Scientist: The target is an Fe-S oxidoreductase from Eubacteriales, or possibly one domain of it, and the binder is an antibody Fv.

The target sequence is: MEPNLEKMMTMNINITQKAMNFLQKAKKNKLYIKRVVVTQCCIPLSTPPAVRKGSPRKLENFYEFNVEGITVYYDRDLIRKSELTIDTQKQGFSERLMISDWIIRY

The starting binder is: VH: QVQLVQSGAEVKKPGSSVKVSCKASGYTLDNPNAHWVRQAPGQGLEWMGIIDILDGLTYYNQRFKGRVTITADESTSTAYMELSSLRSEDTAVYYCARQPNVPEYLAYWGQGTLVTVSS VL: DIVMTQTPLSLSVTPGQPASISCRSSQSLVDYDGITQLHWYLQKPGQSPQLLIYKASDRASGVPDRFSGSGSGTDFTLKISRVEAEDVGVYYCMQSLEFPWTFGQGTKLEIK

Here is the predicted structure of the unmutated complex.
Amino acid sequence: MEPNLEKMMTMNINITQKAMNFLQKAKKNKLYIKRVVVTQCCIPLSTPPAVRKGSPRKLENFYEFNVEGITVYYDRDLIRKSELTIDTQKQGFSERLMISDWIIRY
Amino acid sequence: QVQLVQSGAEVKKPGSSVKVSCKASGYTLDNPNAHWVRQAPGQGLEWMGIIDILDGLTYYNQRFKGRVTITADESTSTAYMELSSLRSEDTAVYYCARQPNVPEYLAYWGQGTLVTVSS
Amino acid sequence: DIVMTQTPLSLSVTPGQPASISCRSSQSLVDYDGITQLHWYLQKPGQSPQLLIYKASDRASGVPDRFSGSGSGTDFTLKISRVEAEDVGVYYCMQSLEFPWTFGQGTKLEIK
């Protein structure tokens, strides 16, 4: 935890008001950002990570941040970004957490 | 407090159509999804379909073979269910139901509308 | 379609005694967030259904703590620790994992 804090000081995580409202209504104060892994289908490396409410099963695989009272777990296997925005979007009939600005640059 | 008020009971002849309304009143209904569920006399509950009142997206239970049409009027917070080509086995109480803000279950139910199909 | 099977279909209980209702789904009801999409409703005589338990084990607002839900995957149980006269009605489990949403056949609870 301590060594990773220094590296994470360059990562600015934003949570939109819409995502804050969603978490409050779901009565959650934690979320995690996880690499999408599919063994039977080609997924581009630029595919946005999954964002899910609550805690991951294995915390040791995640960096931990606190953003406006929300605990954000970030998968250690993901690339590091200087800025990351957590928002919601409609998926069918449901509202889901998502990353709105996932862009892979050199 | 959320209240779902449905239109009154109807008696219909076979082959005709019925349109039931469901108006939401009260406050804090952030979830735009409205559902329709029916119950034939002495029988269980049967899910008919869903509409997102804000964008009009619908999904129907295929058991109704295209006979059900769900619409909405966002400005009045009212959902409608129309069932066409009525048969006697369509005699049932028709419920509207709404989800709470985030979770995917039916927390709020209308009083039900009895539709009787008889010759 | 996900098939929901309730047992028993009818249950007669002496007041103050426990009751247990089983619900089995034809496939797992755990969604991609790890949330179990299984819910319980009570329909009292002459009334609309009312939510009792959501997400397998969470009590809805105003539901007494004598009601509890448990289970995982495909096998779920609703328990009433001490049945009261106001508990009479038909109990339904419902899945909300995928459309069409489907209900169990119902379990009618009566007082002996």

Where does the Fv sit?

Colleague: On a patch of helix, strand and loop. VH Asn33, Ile50, Asp52, Leu57 and Tyr59 gather around target Phe93, along with VL Phe99. VH Val102 rests against target Phe22, Lys25 and Ala26, and the site also includes Arg52, Lys53, Lys90 and Arg96. Numbering is sequential along each chain. All structures and binding effects here are model predictions, not experimental findings.

Scientist: Does VH D30Y reduce the binder's hold on the target?

Colleague: Yes, the predicted hold is greatly reduced. Asp30 in CDR-H1 forms a salt bridge with target Lys25, which a neutral tyrosine cannot do. That may explain the loss, though the mutant has no reliable pose. The start remains the incumbent, our best design so far.

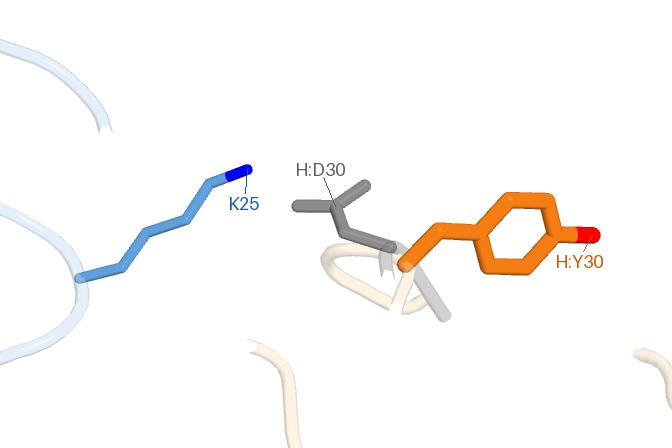
VH D30Y is laid onto the earlier pose near target Lys25, with the old side chain gray, the new one orange and target residues blue. Throughout, dashed lines are the polar contacts of just the one model drawn; the discussion ignores those that don't recur across predictions.

Scientist: Does VL Y32E bring stronger binding than the incumbent's?

Colleague: No, predicted binding weakens sharply. Tyr32 in CDR-L1 lies against target Arg52 and Arg96, with a backbone hydrogen bond to the first and a hydrogen bond to the second. Glutamate might seem suited to arginines, but this mutant cannot be placed with confidence. In this background, charge apparently fails to replace the ring.

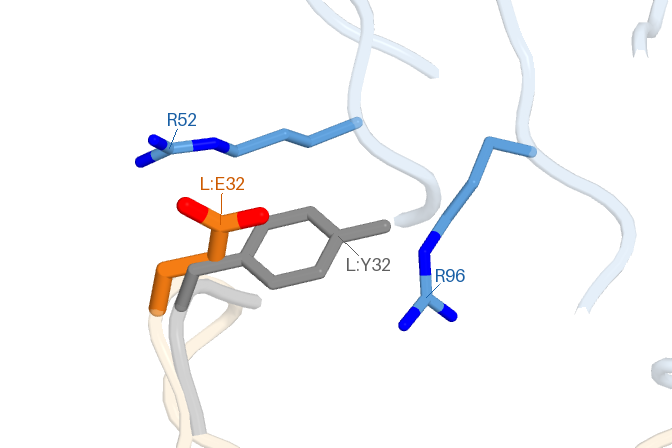
VL Y32E is overlaid on the earlier pose beside target Arg52 and Arg96.

Scientist: Is binding preserved in the VL Y32D mutant?

Colleague: No, it is predicted to fall steeply, and the pose is uncertain. Aspartate also gives up the tyrosine's broad surface against the two arginines, probably at a similar cost.

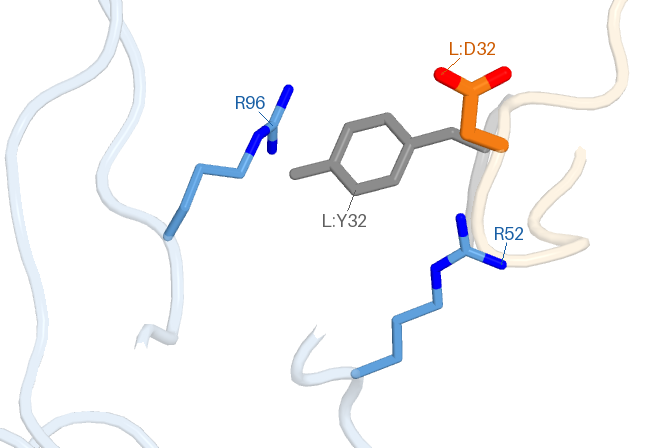
VL Y32D is overlaid on the earlier pose beside target Arg52 and Arg96.

Scientist: Does VL I35E improve affinity?

Colleague: Yes, predicted affinity improves, and this becomes the incumbent. Ile35 in CDR-L1 only grazes target Lys53, whereas glutamate forms a salt bridge with target Lys28. That pairing plausibly outweighs a loss elsewhere: VH Asp52 stops packing against target Lys90, though their salt bridge remains.

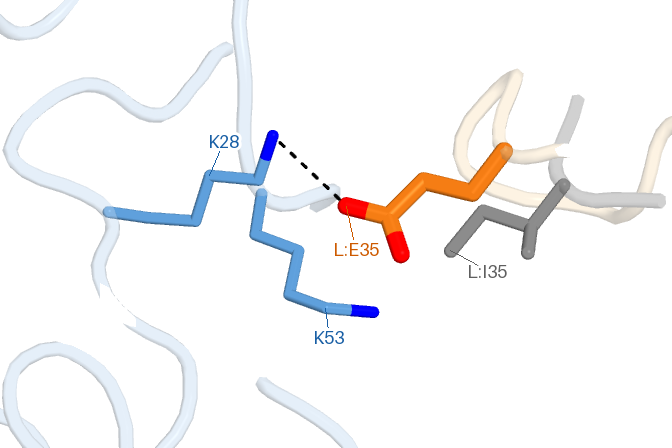
VL I35E is shown with target Lys28 and Lys53.

Scientist: With VL Glu35 in place, does VL Y32E loosen the hold?

Colleague: No, the modelled hold is about the same. Here Tyr32 only leans on target Arg52, and glutamate keeps that contact while adding a salt bridge. The tyrosine may have less to lose in this background, but with no clear gain, it stays.

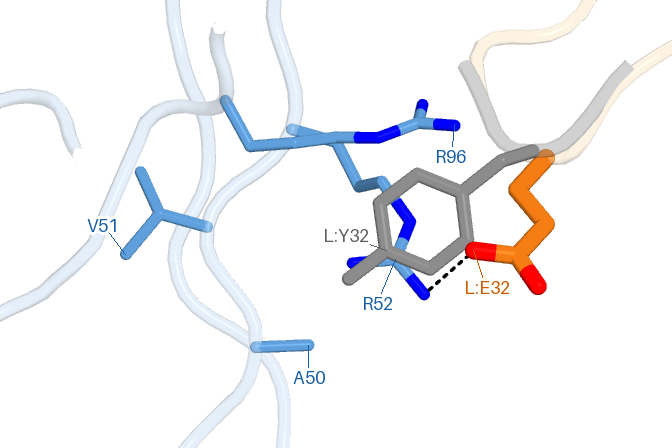
VL Y32E is shown with target Ala50, Val51, Arg52 and Arg96.

Scientist: Does VH D52Y bind more strongly than the incumbent?

Colleague: No, computed binding is far weaker. Asp52 in CDR-H2 pairs with target Lys90 and touches Phe93. No dependable pose emerges with tyrosine, which removes the charge and may crowd that space.

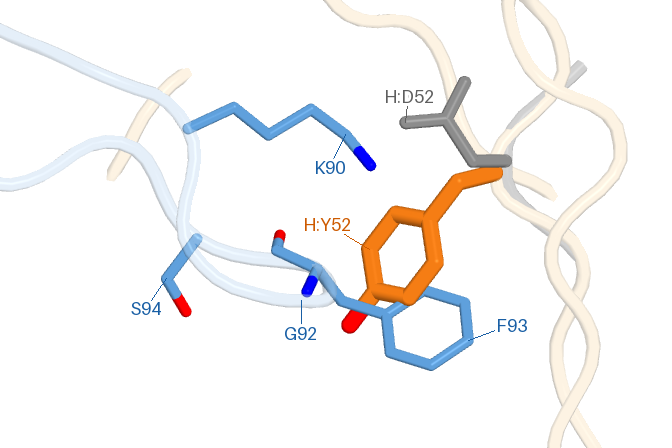
VH D52Y is laid onto the earlier pose near target Lys90, Gly92, Phe93 and Ser94.

Scientist: Does binding survive VH D52F/E104D?

Colleague: It is predicted to be much reduced. Phenylalanine cannot keep the salt bridge to target Lys90, and shortening Glu104 in CDR-H3 may break its hydrogen bond to target Ser94. The pose is unresolved, and neither mutation can be blamed alone.

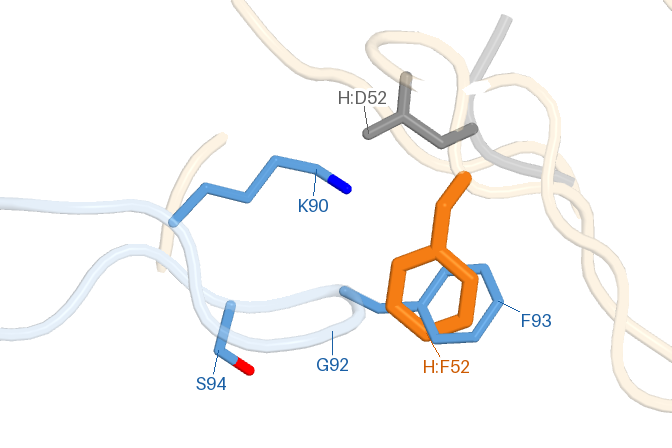
VH D52F is laid onto the earlier pose near target Lys90, Gly92, Phe93 and Ser94.

Scientist: Does VH Y59E raise affinity?

Colleague: No, predicted affinity drops a long way. Tyr59 in CDR-H2 packs against target Phe93. The mutant's placement is doubtful, but a carboxylate is probably a poor substitute for a ring beside that nonpolar side chain.

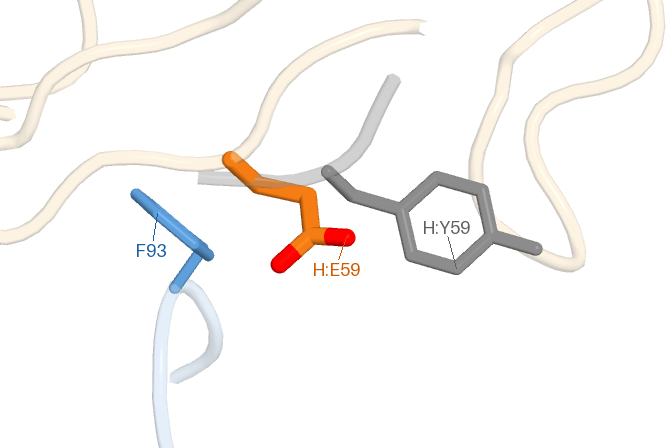
VH Y59E is shown with target Phe93.

Scientist: Does VL F99M weaken the hold?

Colleague: No, the predicted hold is essentially unaffected. Phe99 in CDR-L3 contacts target Phe93, and so does methionine, suggesting that a flexible hydrophobic side chain can serve here too. The incumbent keeps phenylalanine.

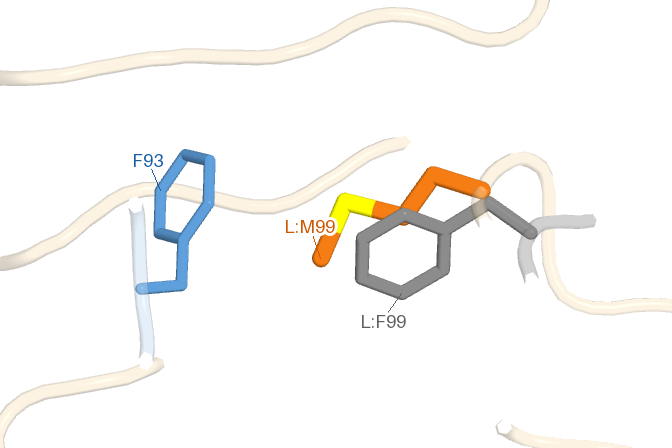
VL F99M is shown with target Phe93.

Scientist: Does VH Y59H give stronger binding?

Colleague: No, modelled binding roughly matches the incumbent's, so Tyr59 stays. Histidine retains the contact with target Phe93. Set beside the glutamate result, this suggests that a ring suits the position and the tyrosine hydroxyl is dispensable.

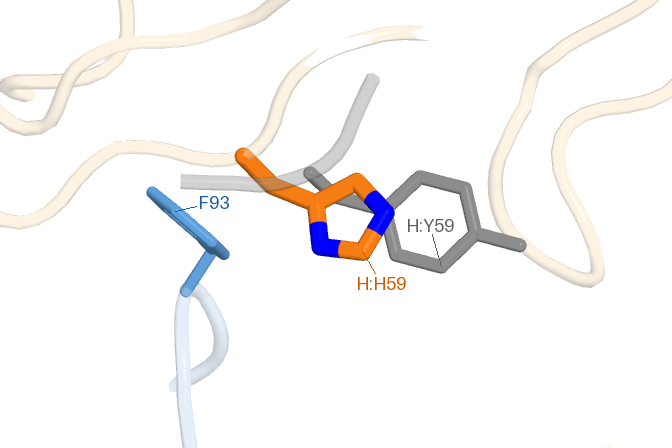
VH Y59H is shown with target Phe93.

Scientist: Is binding preserved with VL Y32H/E35T?

Colleague: No, it is expected to be far weaker, with no trustworthy pose. Histidine replaces the tyrosine resting on target Arg52, and threonine cannot make the salt bridge to target Lys28. Either change, or both, could be responsible.

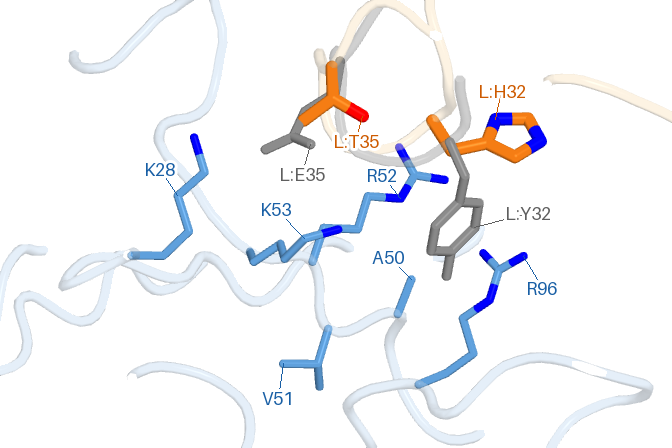
VL Y32H/E35T is overlaid on the earlier pose, with target residues including Lys28, Arg52, Lys53 and Arg96.

Scientist: Does VH I51L improve affinity?

Colleague: No, computed affinity drops severely, and the mutant cannot be placed reliably. Ile51 in CDR-H2 hardly reaches target Phe93, so the contacts do not explain this. Perhaps its branching helps position its VH neighbours, Ile50 and Asp52.

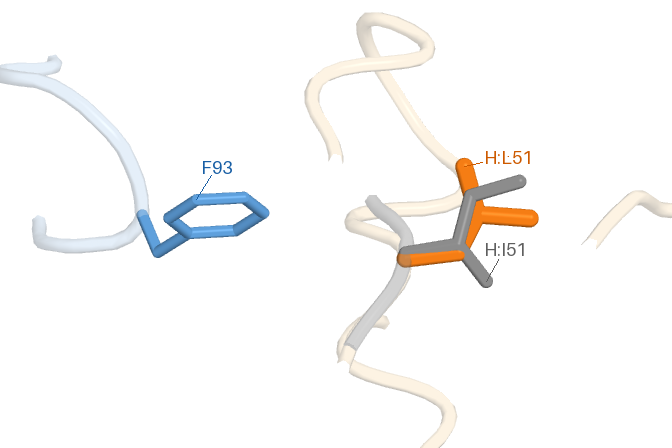
VH I51L is overlaid on the earlier pose near target Phe93.

Scientist: Does VH N101D/P103E reduce the hold?

Colleague: No, the predicted hold becomes firmer, and both CDR-H3 mutations join VL I35E in the incumbent. The contacts offer no explanation: Asn101 packs against target Lys25 while aspartate merely brushes it, and neither proline nor glutamate at 103 makes lasting contact. Extra negative charge near a basic surface could help, as could altered loop shape, but the two mutations' effects cannot be separated.

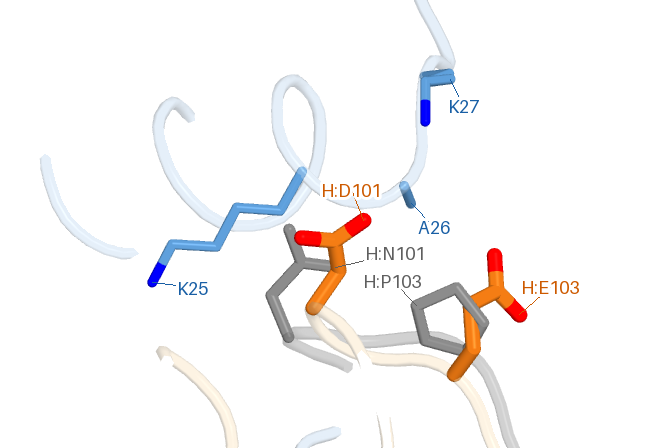
VH N101D/P103E is shown with target Lys25, Ala26 and Lys27.

Scientist: Does VL Y32E bring stronger binding than this incumbent's?

Colleague: Yes, stronger binding is predicted, and the mutation is carried forward. Glutamate keeps both the tyrosine's packing and its backbone hydrogen bond with target Arg52, and adds a salt bridge to it. The same mutation is thus very harmful, neutral or helpful depending on the background. It may pay off only when the rest of the interface supports it and the tyrosine no longer engages target Arg96.

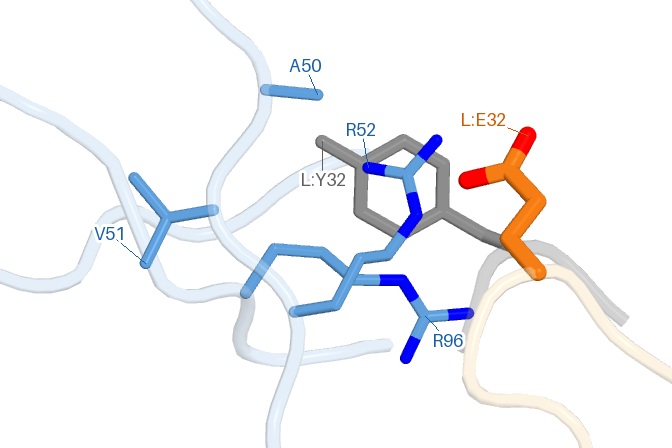
VL Y32E is shown with target Ala50, Val51, Arg52 and Arg96.

Scientist: Is binding preserved in the VH E104H mutant?

Colleague: No, predicted binding is greatly reduced. Glu104 hydrogen-bonds to target Ser94, while histidine finds no steady partner. Losing that bond, and perhaps the negative charge, is the likely cost.

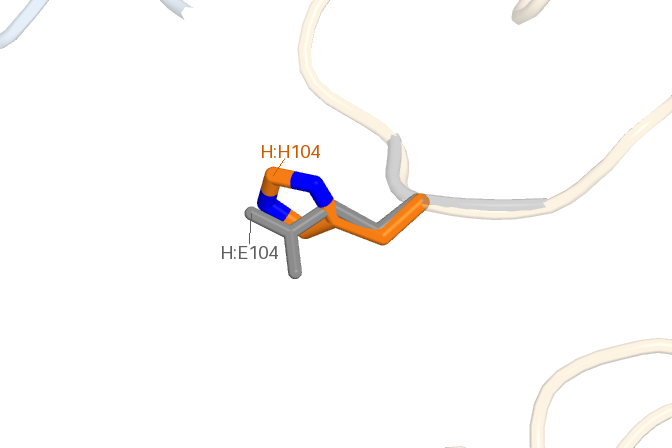
VH E104H is shown with the old binder laid onto the new pose and no target residue close enough to draw.

Scientist: Does VH L57D improve affinity?

Colleague: No, predicted affinity is about steady, so leucine stays. Leu57 in CDR-H2 lies against target Gly92 and Phe93. Aspartate keeps the Phe93 contact and trades the one with Gly92 for a salt bridge to target Lys90, apparently an even exchange.

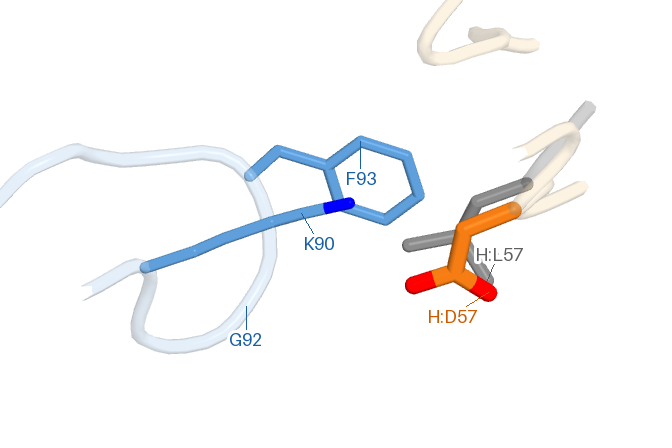
VH L57D is shown with target Lys90, Gly92 and Phe93.

Scientist: Which design ranks best overall?

Colleague: The one carrying VH N101D/P103E and VL Y32E/I35E. It is predicted to bind far better than the start, with moderate confidence in its interface.

Its sequence is: VH: QVQLVQSGAEVKKPGSSVKVSCKASGYTLDNPNAHWVRQAPGQGLEWMGIIDILDGLTYYNQRFKGRVTITADESTSTAYMELSSLRSEDTAVYYCARQPDVEEYLAYWGQGTLVTVSS VL: DIVMTQTPLSLSVTPGQPASISCRSSQSLVDEDGETQLHWYLQKPGQSPQLLIYKASDRASGVPDRFSGSGSGTDFTLKISRVEAEDVGVYYCMQSLEFPWTFGQGTKLEIK

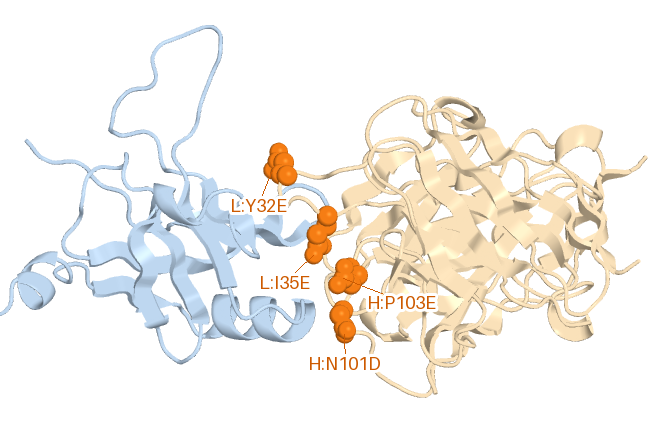
The whole final complex is shown with the target pale blue, the binder pale orange and side chains that differ from the start as orange spheres.

Scientist: What does this target want from a binder?

Colleague: The predictions favor close packing around target Phe93, with acidic side chains facing the site's lysines and arginine. VH Asn33 hydrogen-bonds to the Phe93 backbone, while VH Ile50, Leu57 and Tyr59 and VL Phe99 pack against that residue. Histidine is tolerated at VH 59, aspartate at VH 57 and methionine at VL 99. VH Val102 supplies a nonpolar contact with the target helix.

Among the acids, VH Asp52 and Asp55 pair with target Lys90, VL Glu32 with target Arg52, VL Asp33 with target Lys53, and VL Glu35 with target Lys28 and Lys53. VH Glu104 hydrogen-bonds to target Ser94, and VH Asp101 and Glu103 are favored as a pair.

The predictions argue against tyrosine at VH 30 or 52, leucine at VH 51, glutamate at VH 59 and histidine at VH 104. An acid at VL 32 is disfavored in the starting background, and glutamate there is favored only once VL Glu35 and the CDR-H3 pair are present.